A minibinder against a Planctomycetota ferredoxin

The surface that this minibinder covers on ferredoxin from Planctomycetota bacterium is made of loops and neighboring helical segments. It presents cysteines, a proline, aliphatic and polar side chains, exposed backbone and acidic groups. The 94-residue binder meets it with its third and fourth helices. All structures and binding effects described here are inferred by computation, not observed.

Target sequence: MTNAPEPQPENVPGRFYVDTNCIDCGLCPNVAPNHFAENDAGTHTFVYAQPRTPGEEAECEEAAATCPTQSIRNDGAEMAQAG

Starting binder sequence: PINELEELAEEVANNPEGLSEETIRSWTEKLKRIVGEENKLVRSFIKTRNYMLREADETDDEDEKQELYKRLRRTLIIVLRKLGVKIPDEELPS

The predicted pose of the binder on its target:
Amino acid sequence: MTNAPEPQPENVPGRFYVDTNCIDCGLCPNVAPNHFAENDAGTHTFVYAQPRTPGEEAECEEAAATCPTQSIRNDGAEMAQAG
Amino acid sequence: PINELEELAEEVANNPEGLSEETIRSWTEKLKRIVGEENKLVRSFIKTRNYMLREADETDDEDEKQELYKRLRRTLIIVLRKLGVKIPDEELPS
Repeated sequence: MTNAPEPQPENVPGRFYVDTNCIDCGLCPNVAPNHFAENDAGTHTFVYAQPRTPGEEAECEEAAATCPTQSIRNDGAEMAQAG
Repeated sequence: PINELEELAEEVANNPEGLSEETIRSWTEKLKRIVGEENKLVRSFIKTRNYMLREADETDDEDEKQELYKRLRRTLIIVLRKLGVKIPDEELPS
């Protein structure tokens, strides 16, 4: 049974992504502004740049921890291996 | 001022258990007073808090309520760090 919501379409491929449960609380683009952005309509956020260093990964993990709907997932590498 | 934020951070870090909605709201009021409601991090934290307190209110499971309050405490710690507060590593779950 799959209860996992779909990734938002604006996410760039990679480990982190925002899914459709996002309520646009605004924390993640303020916690990790180099990786998360709000869409133009102001309805959700998405990942525009994947982390490249352990420090950047920690920042994205912090952003995920702040998400009230737990909409920031980190299993996207397995889903992004479309070839 | 930074000294008041540091005092709030110490209070938040020193109360990891037995949390309540009143405690979360009290910490939020202090954050609002010190930083101001116009700050984007403060506004975003308040929106997050409102969502999670509503979730806590909709359950009768005290363990679930405590988990939600602990998540809010941790979120507040992250917010305080982004506002420039130095939080000792020992005071964080690590």

At the outset, binder helix 3 lies across target I23 to L27, N30, P68 and T69. Helix 4 reaches target V31, T66 and Q70, hydrogen-bonds to the backbone of C67 and P68, and forms salt bridges with E59 and E62. Each mutant is made from the running best and compared with it.

Set against the starting design, the E17H, K40S, L41F and R74Y mutant is predicted to bind better. Where binder K40 only grazes target N30, S40 hydrogen-bonds to it, and binder S44 moves its hydrogen bond from target G26 to N30. Binder F41 rests against N30 as leucine does, while Y74 gains contact with target A65 and T66. Binder H17 makes no lasting contact. Closer engagement of the asparagine and added aromatic packing may both contribute, and all four mutations are carried forward.

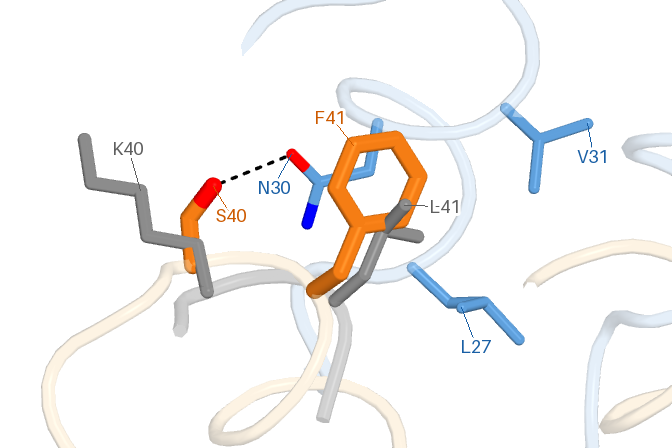
L41F and K40S beside target L27, N30 and V31, with old side chains gray, new ones orange and target residues blue. Dashes in these pictures mark polar contacts in a single prediction; some don't hold up in repeat predictions, and the text doesn't count them.

Were the binder to take on I2M and M52L, the expected result would be improved binding. Binder position 2 lies outside the interface. Binder L52 keeps methionine's contact with target P68, although binder R71 parts from target Q70. The less flexible leucine may cost less entropy to settle against the proline ring. Both mutations are kept.

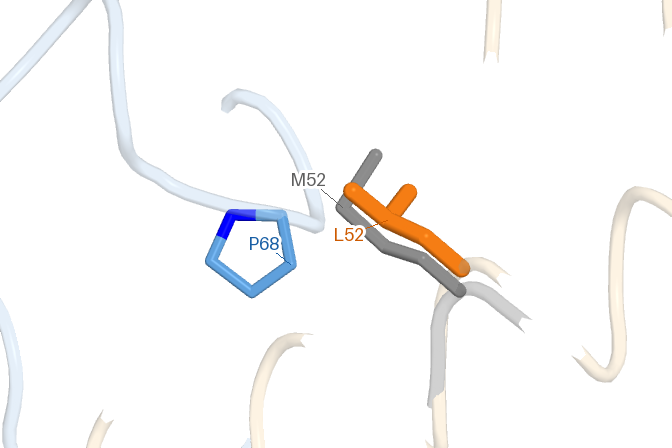
M52L beside target P68.

The modeled complex suggests that F41Y with L52I loosens binding. Binder Y41 adds a hydrogen bond to the backbone of target N30, and I52 still meets target P68, but binder K82 loses a salt bridge to target E62. That loss, or isoleucine's different shape, may outweigh the new bond. Neither mutation is kept.

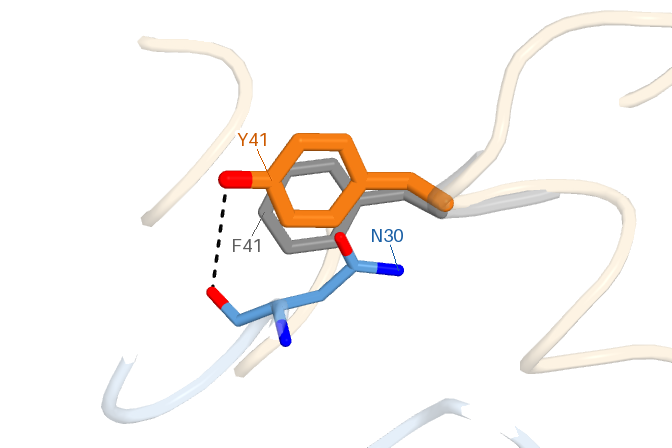
F41Y beside target N30.

The predicted effect of E37P with T48V is to strengthen binding. Valine swaps threonine's hydroxyl for a methyl group and adds target C25 to its contacts with L27 and P68, while binder K47 gives up its hydrogen bond to target D24. A nonpolar side chain plausibly suits this patch, though P37, which lacks target contacts, could help by stiffening a binder loop. Both join the running best.

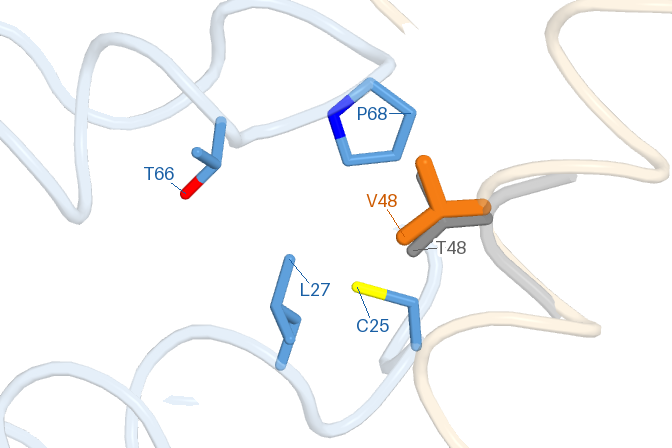
T48V among target C25, L27, T66 and P68.

The S40N, S44V, Y51I and L52R mutant is, by computation, probably a far worse binder. It cannot be placed reliably on the target, so its contacts are unknown. The mutations replace both serines that bond to target N30 and two residues that cover target P68, and may disturb both regions at once. The mutant is discarded.

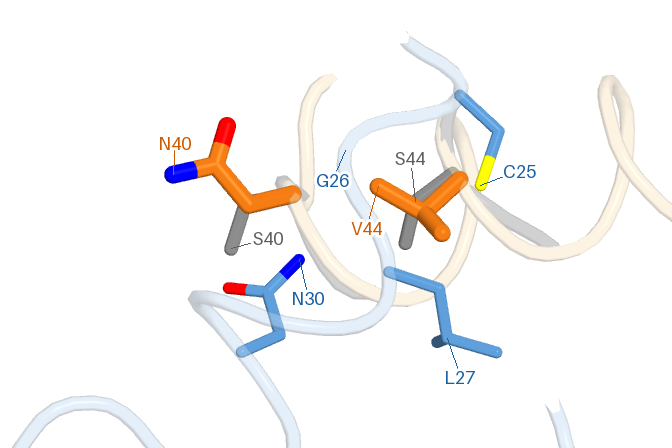
S44V and S40N, overlaid on the earlier pose, near target C25, G26, L27 and N30.

Compared with the running best, the S40R, Y51L, L52P and P93T mutant has far inferior predicted binding. No dependable arrangement of the complex emerges. It lacks the tyrosine that spans target I23, P68 and T69, and proline may distort binder helix 3, but the causes cannot be separated. The running best stands.

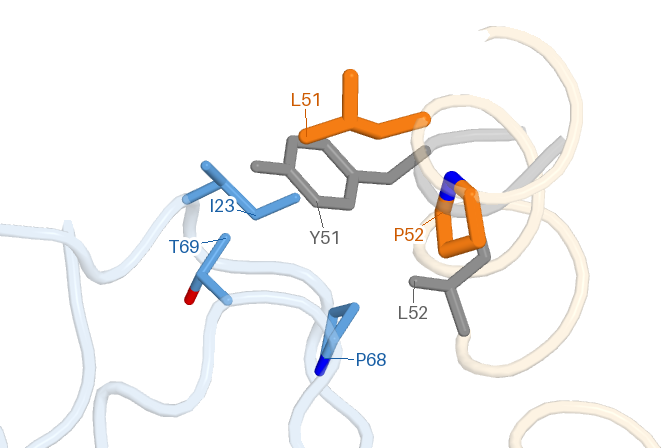
Y51L and L52P, overlaid on the earlier pose, near target I23, P68 and T69.

Adopting F41Y and T75N would bring a large predicted loss of binding. Both new side chains keep the old contacts and add hydrogen bonds to target backbone, Y41 at N30 and N75 at T66. The contacts do not explain the loss, although burying polar groups may cost more in lost hydration than such bonds repay. The pair is dropped.

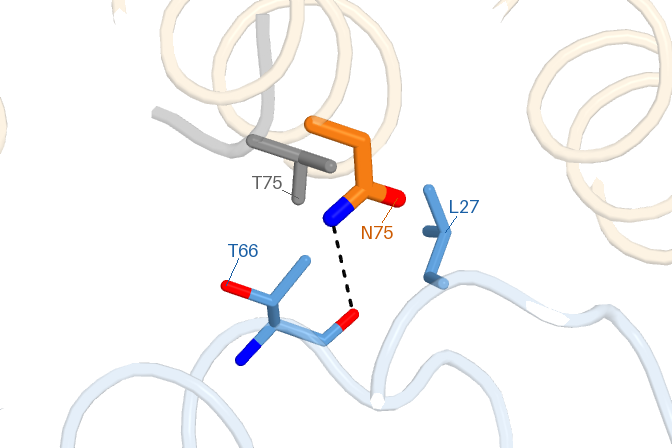
T75N beside target L27 and T66.

In the modeled complex, L52W with R71L greatly loosens binding. Tryptophan extends to target T66 and bonds to the backbone of P68, but leucine cannot reproduce arginine's hydrogen bonds to the backbone of target C67 and P68. Binder Y74 also leaves target A65. Loss of the arginine anchor is a plausible cause, and neither mutation is retained.

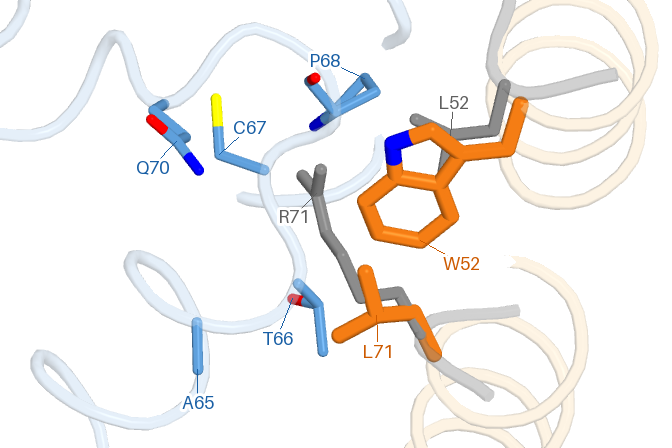
L52W and R71L near target A65, T66, C67, P68 and Q70.

What Y51A and L52F do to predicted binding is weaken it sharply. Alanine merely brushes target I23, whereas tyrosine covers I23, P68 and T69. Binder F52 reaches the latter two, but binder V48, R71 and T75 lose contacts with target L27, C67 and T66, respectively. The tyrosine ring may help seat both helices. The running best is unchanged.

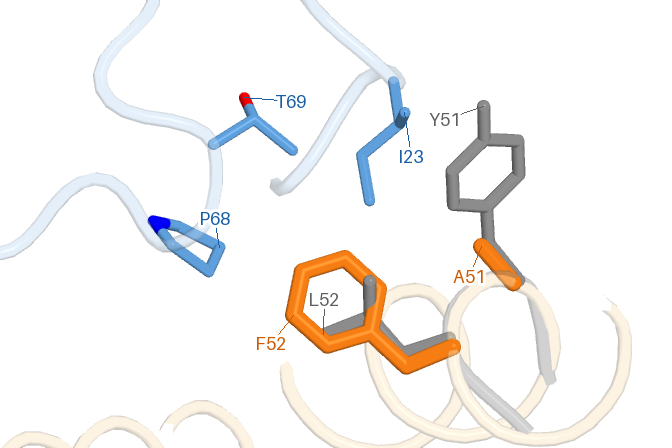
Y51A and L52F near target I23, P68 and T69, with the old binder overlaid on the new pose.

With P1S and I78V, the prediction is of a probably better binder. Binder position 1 has no steady partner, and V78 touches target V31, E62 and T66 just as isoleucine does. The smaller side chain may fit more easily, but the contacts offer no explanation. Both mutations are carried forward.

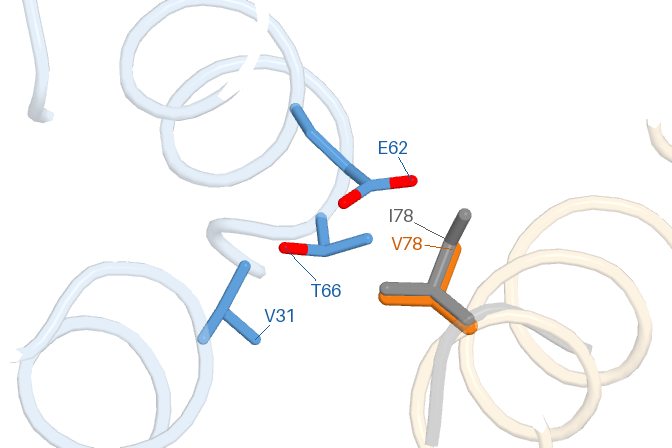
I78V among target V31, E62 and T66.

The S44T, V48I, L52F and R71K mutant is set against the running best, and its computed binding is far inferior. Binder T44 gains a hydrogen bond to the backbone of target C25, but K71 makes no lasting contact despite keeping the positive charge. Binder Y51 and T75 lose target P68 and T66, respectively. Extra bulk on helix 3 may shift the fit. None of these mutations is kept.

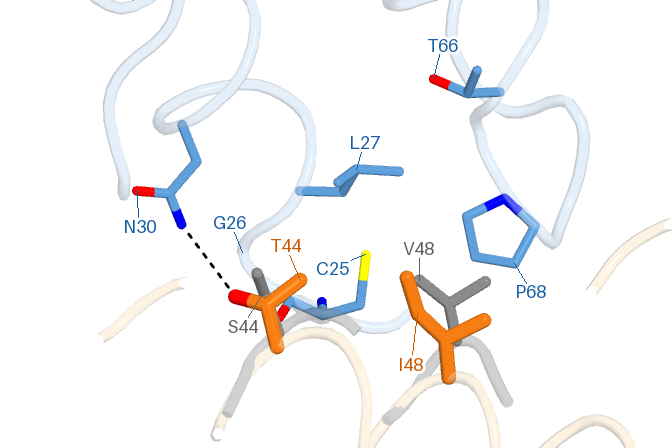
S44T and V48I near target C25, G26, L27, N30 and P68.

Were the binder to acquire E4G and V48T, no appreciable change in binding would be expected. Binder position 4 is outside the interface, and T48 keeps target P68 while losing C25 and L27. This near tie cautions against crediting valine alone for the earlier gain. The running best retains E4 and V48.

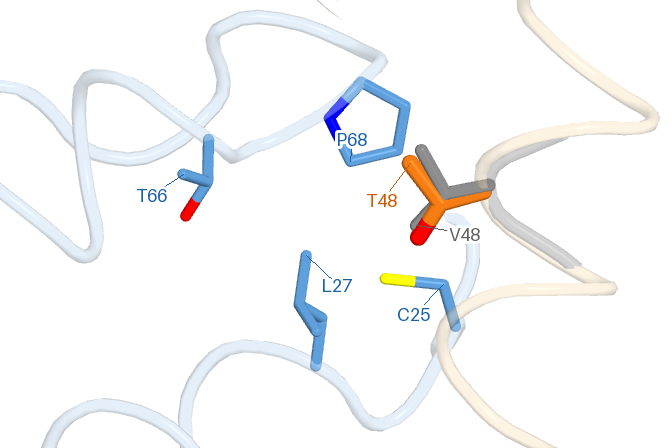
V48T among target C25, L27, T66 and P68.

Modeling suggests that N39H with D61S leaves binding about the same. Both sit in binder loops without steady target contact before or after, and a new contact between binder F41 and target L27 brings no evident benefit. Neither is adopted.

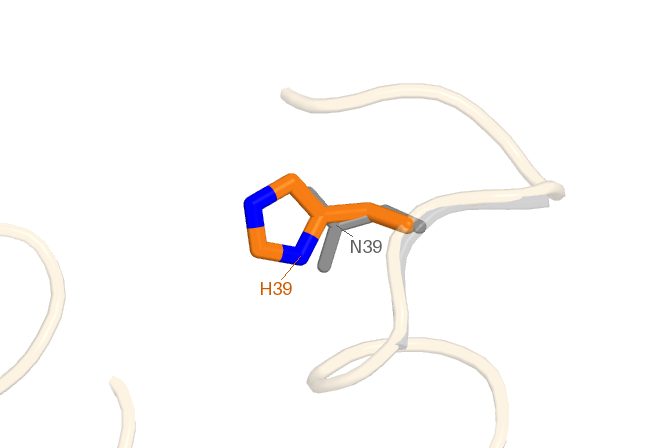
N39H, with no target residue near enough to draw.

The computed effect of S44R with Y74N is to weaken binding greatly. The mutant has no trustworthy placement. Arginine may be too large for the space serine occupies against target G26 and L27, and Y74N removes the ring that lies on target T66. Both are set aside.

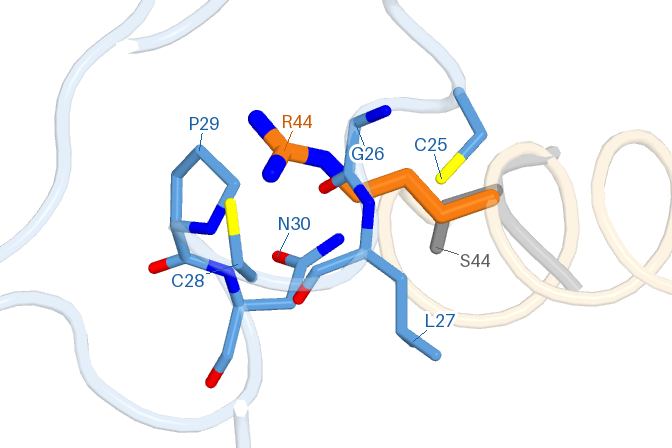
S44R, overlaid on the earlier pose, near target C25 through N30.

The S44N and V48I mutant is modeled as probably a worse binder. Binder N44 and K47 gain hydrogen bonds to the target backbone from I23 to C25. However, binder S40 loses its backbone hydrogen bond with target N30, V78 leaves target V31, and K82 loses target E62. Larger side chains seem to favor one edge of the site at the expense of another. The running best stays.

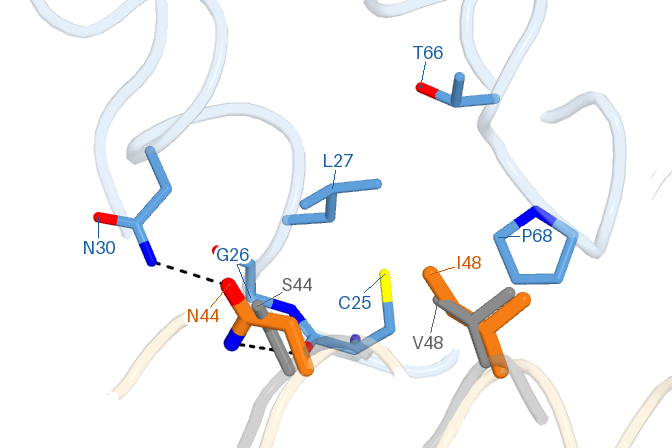
S44N and V48I near target C25, G26, L27, N30 and P68.

Against the running best, the S44L, L52E, R71K and Y74K mutant shows far inferior predicted binding. Binder positions 40 and 44 both lose their hydrogen bonds to target N30. Binder K71 bonds to target C67 but not P68, K74 loses target T66, and E52 puts a charge against the nonpolar ring of target P68. Any of these could contribute, and the mutant is discarded.

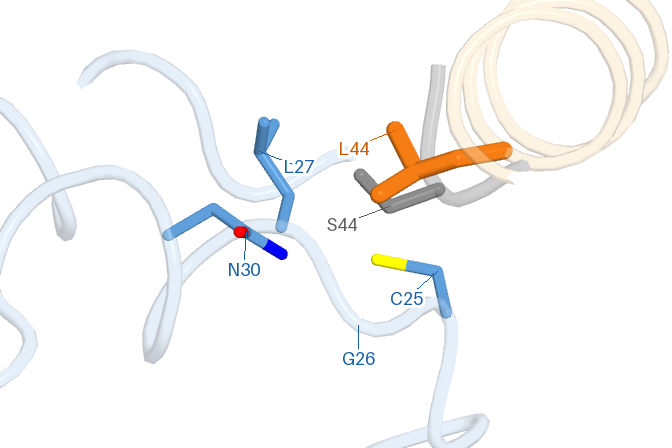
S44L beside target C25, G26, L27 and N30.

Taking on F41T and S44T would cause a large loss of modeled binding. Binder T41 forms a hydrogen bond to target N30, but those from binder positions 40 and 44 disappear, as does the salt bridge from K82 to target E62. The new bond appears a poor substitute for the arrangement of serines and phenylalanine, which is retained.

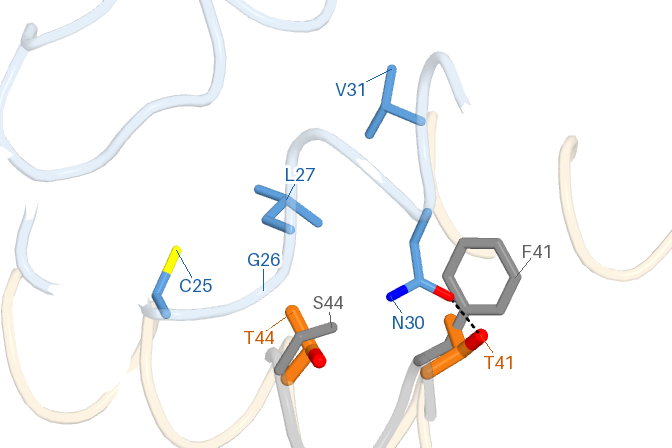
S44T and F41T near target G26, L27, N30 and V31.

The calculation suggests that F41E with V48R loosens binding severely, and it yields no reliable bound geometry. Arginine would bring a long, charged chain into the nonpolar patch of target C25, L27 and P68, while glutamate replaces the ring against target N30. Neither is carried forward.

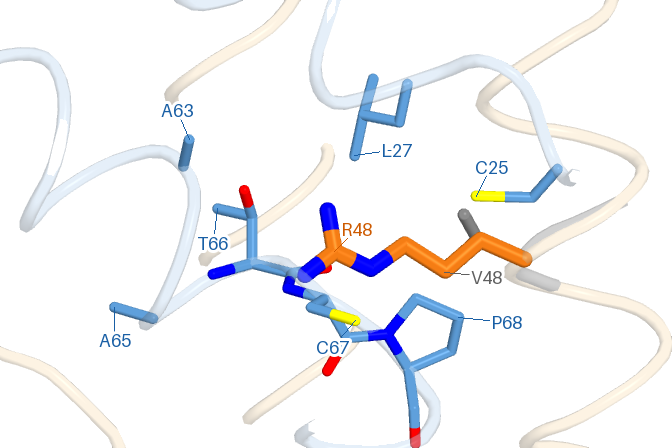
V48R, overlaid on the earlier pose, near target C25, L27, T66, C67 and P68.

What L52K and R81Y are predicted to do is weaken binding substantially. Binder K52 bonds to the backbone of target P68, while binder R71 loses its bonds to C67 and P68, perhaps displaced by the nearby positive charge. Binder Y81 only skims target E62, where arginine forms a salt bridge. A bridge gained between binder K82 and target E59 apparently does not compensate, and the pair is dropped.

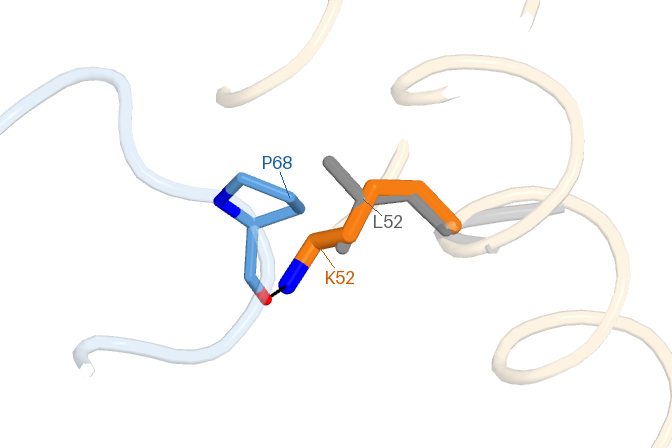
L52K beside target P68.

The best design overall carries P1S, I2M, E17H, E37P, K40S, L41F, T48V, M52L, R74Y and I78V. It is predicted to bind far better than the start, and its interface is modeled with confidence.

Final binder sequence: SMNELEELAEEVANNPHGLSEETIRSWTEKLKRIVGPENSFVRSFIKVRNYLLREADETDDEDEKQELYKRLRYTLIVVLRKLGVKIPDEELPS

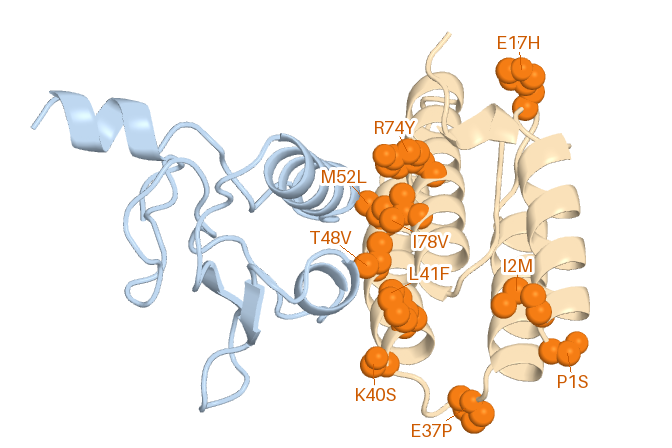
The final complex, with the target pale blue, the binder pale orange and side chains that differ from the start as orange spheres.

Because every mutant combines mutations, the preferences of single positions remain inferences. On binder helix 3, the predictions favor small hydrogen-bonding serines at 40 and 44 and phenylalanine at 41, all around target N30. They favor compact valine or threonine at 48, with tyrosine at 51 and leucine at 52, around target P68. On helix 4, they favor arginine at 71 to hold the backbone of target C67 and P68, and tyrosine at 74, threonine at 75 and valine at 78 to surround target T66. Basic residues at binder 81 and 82 face target E62. The predictions disfavor enlarging binder positions 44 or 48, placing charge or an aromatic ring at 52, giving up Y51 or R71, and gaining new hydrogen bonds at the expense of the existing fit.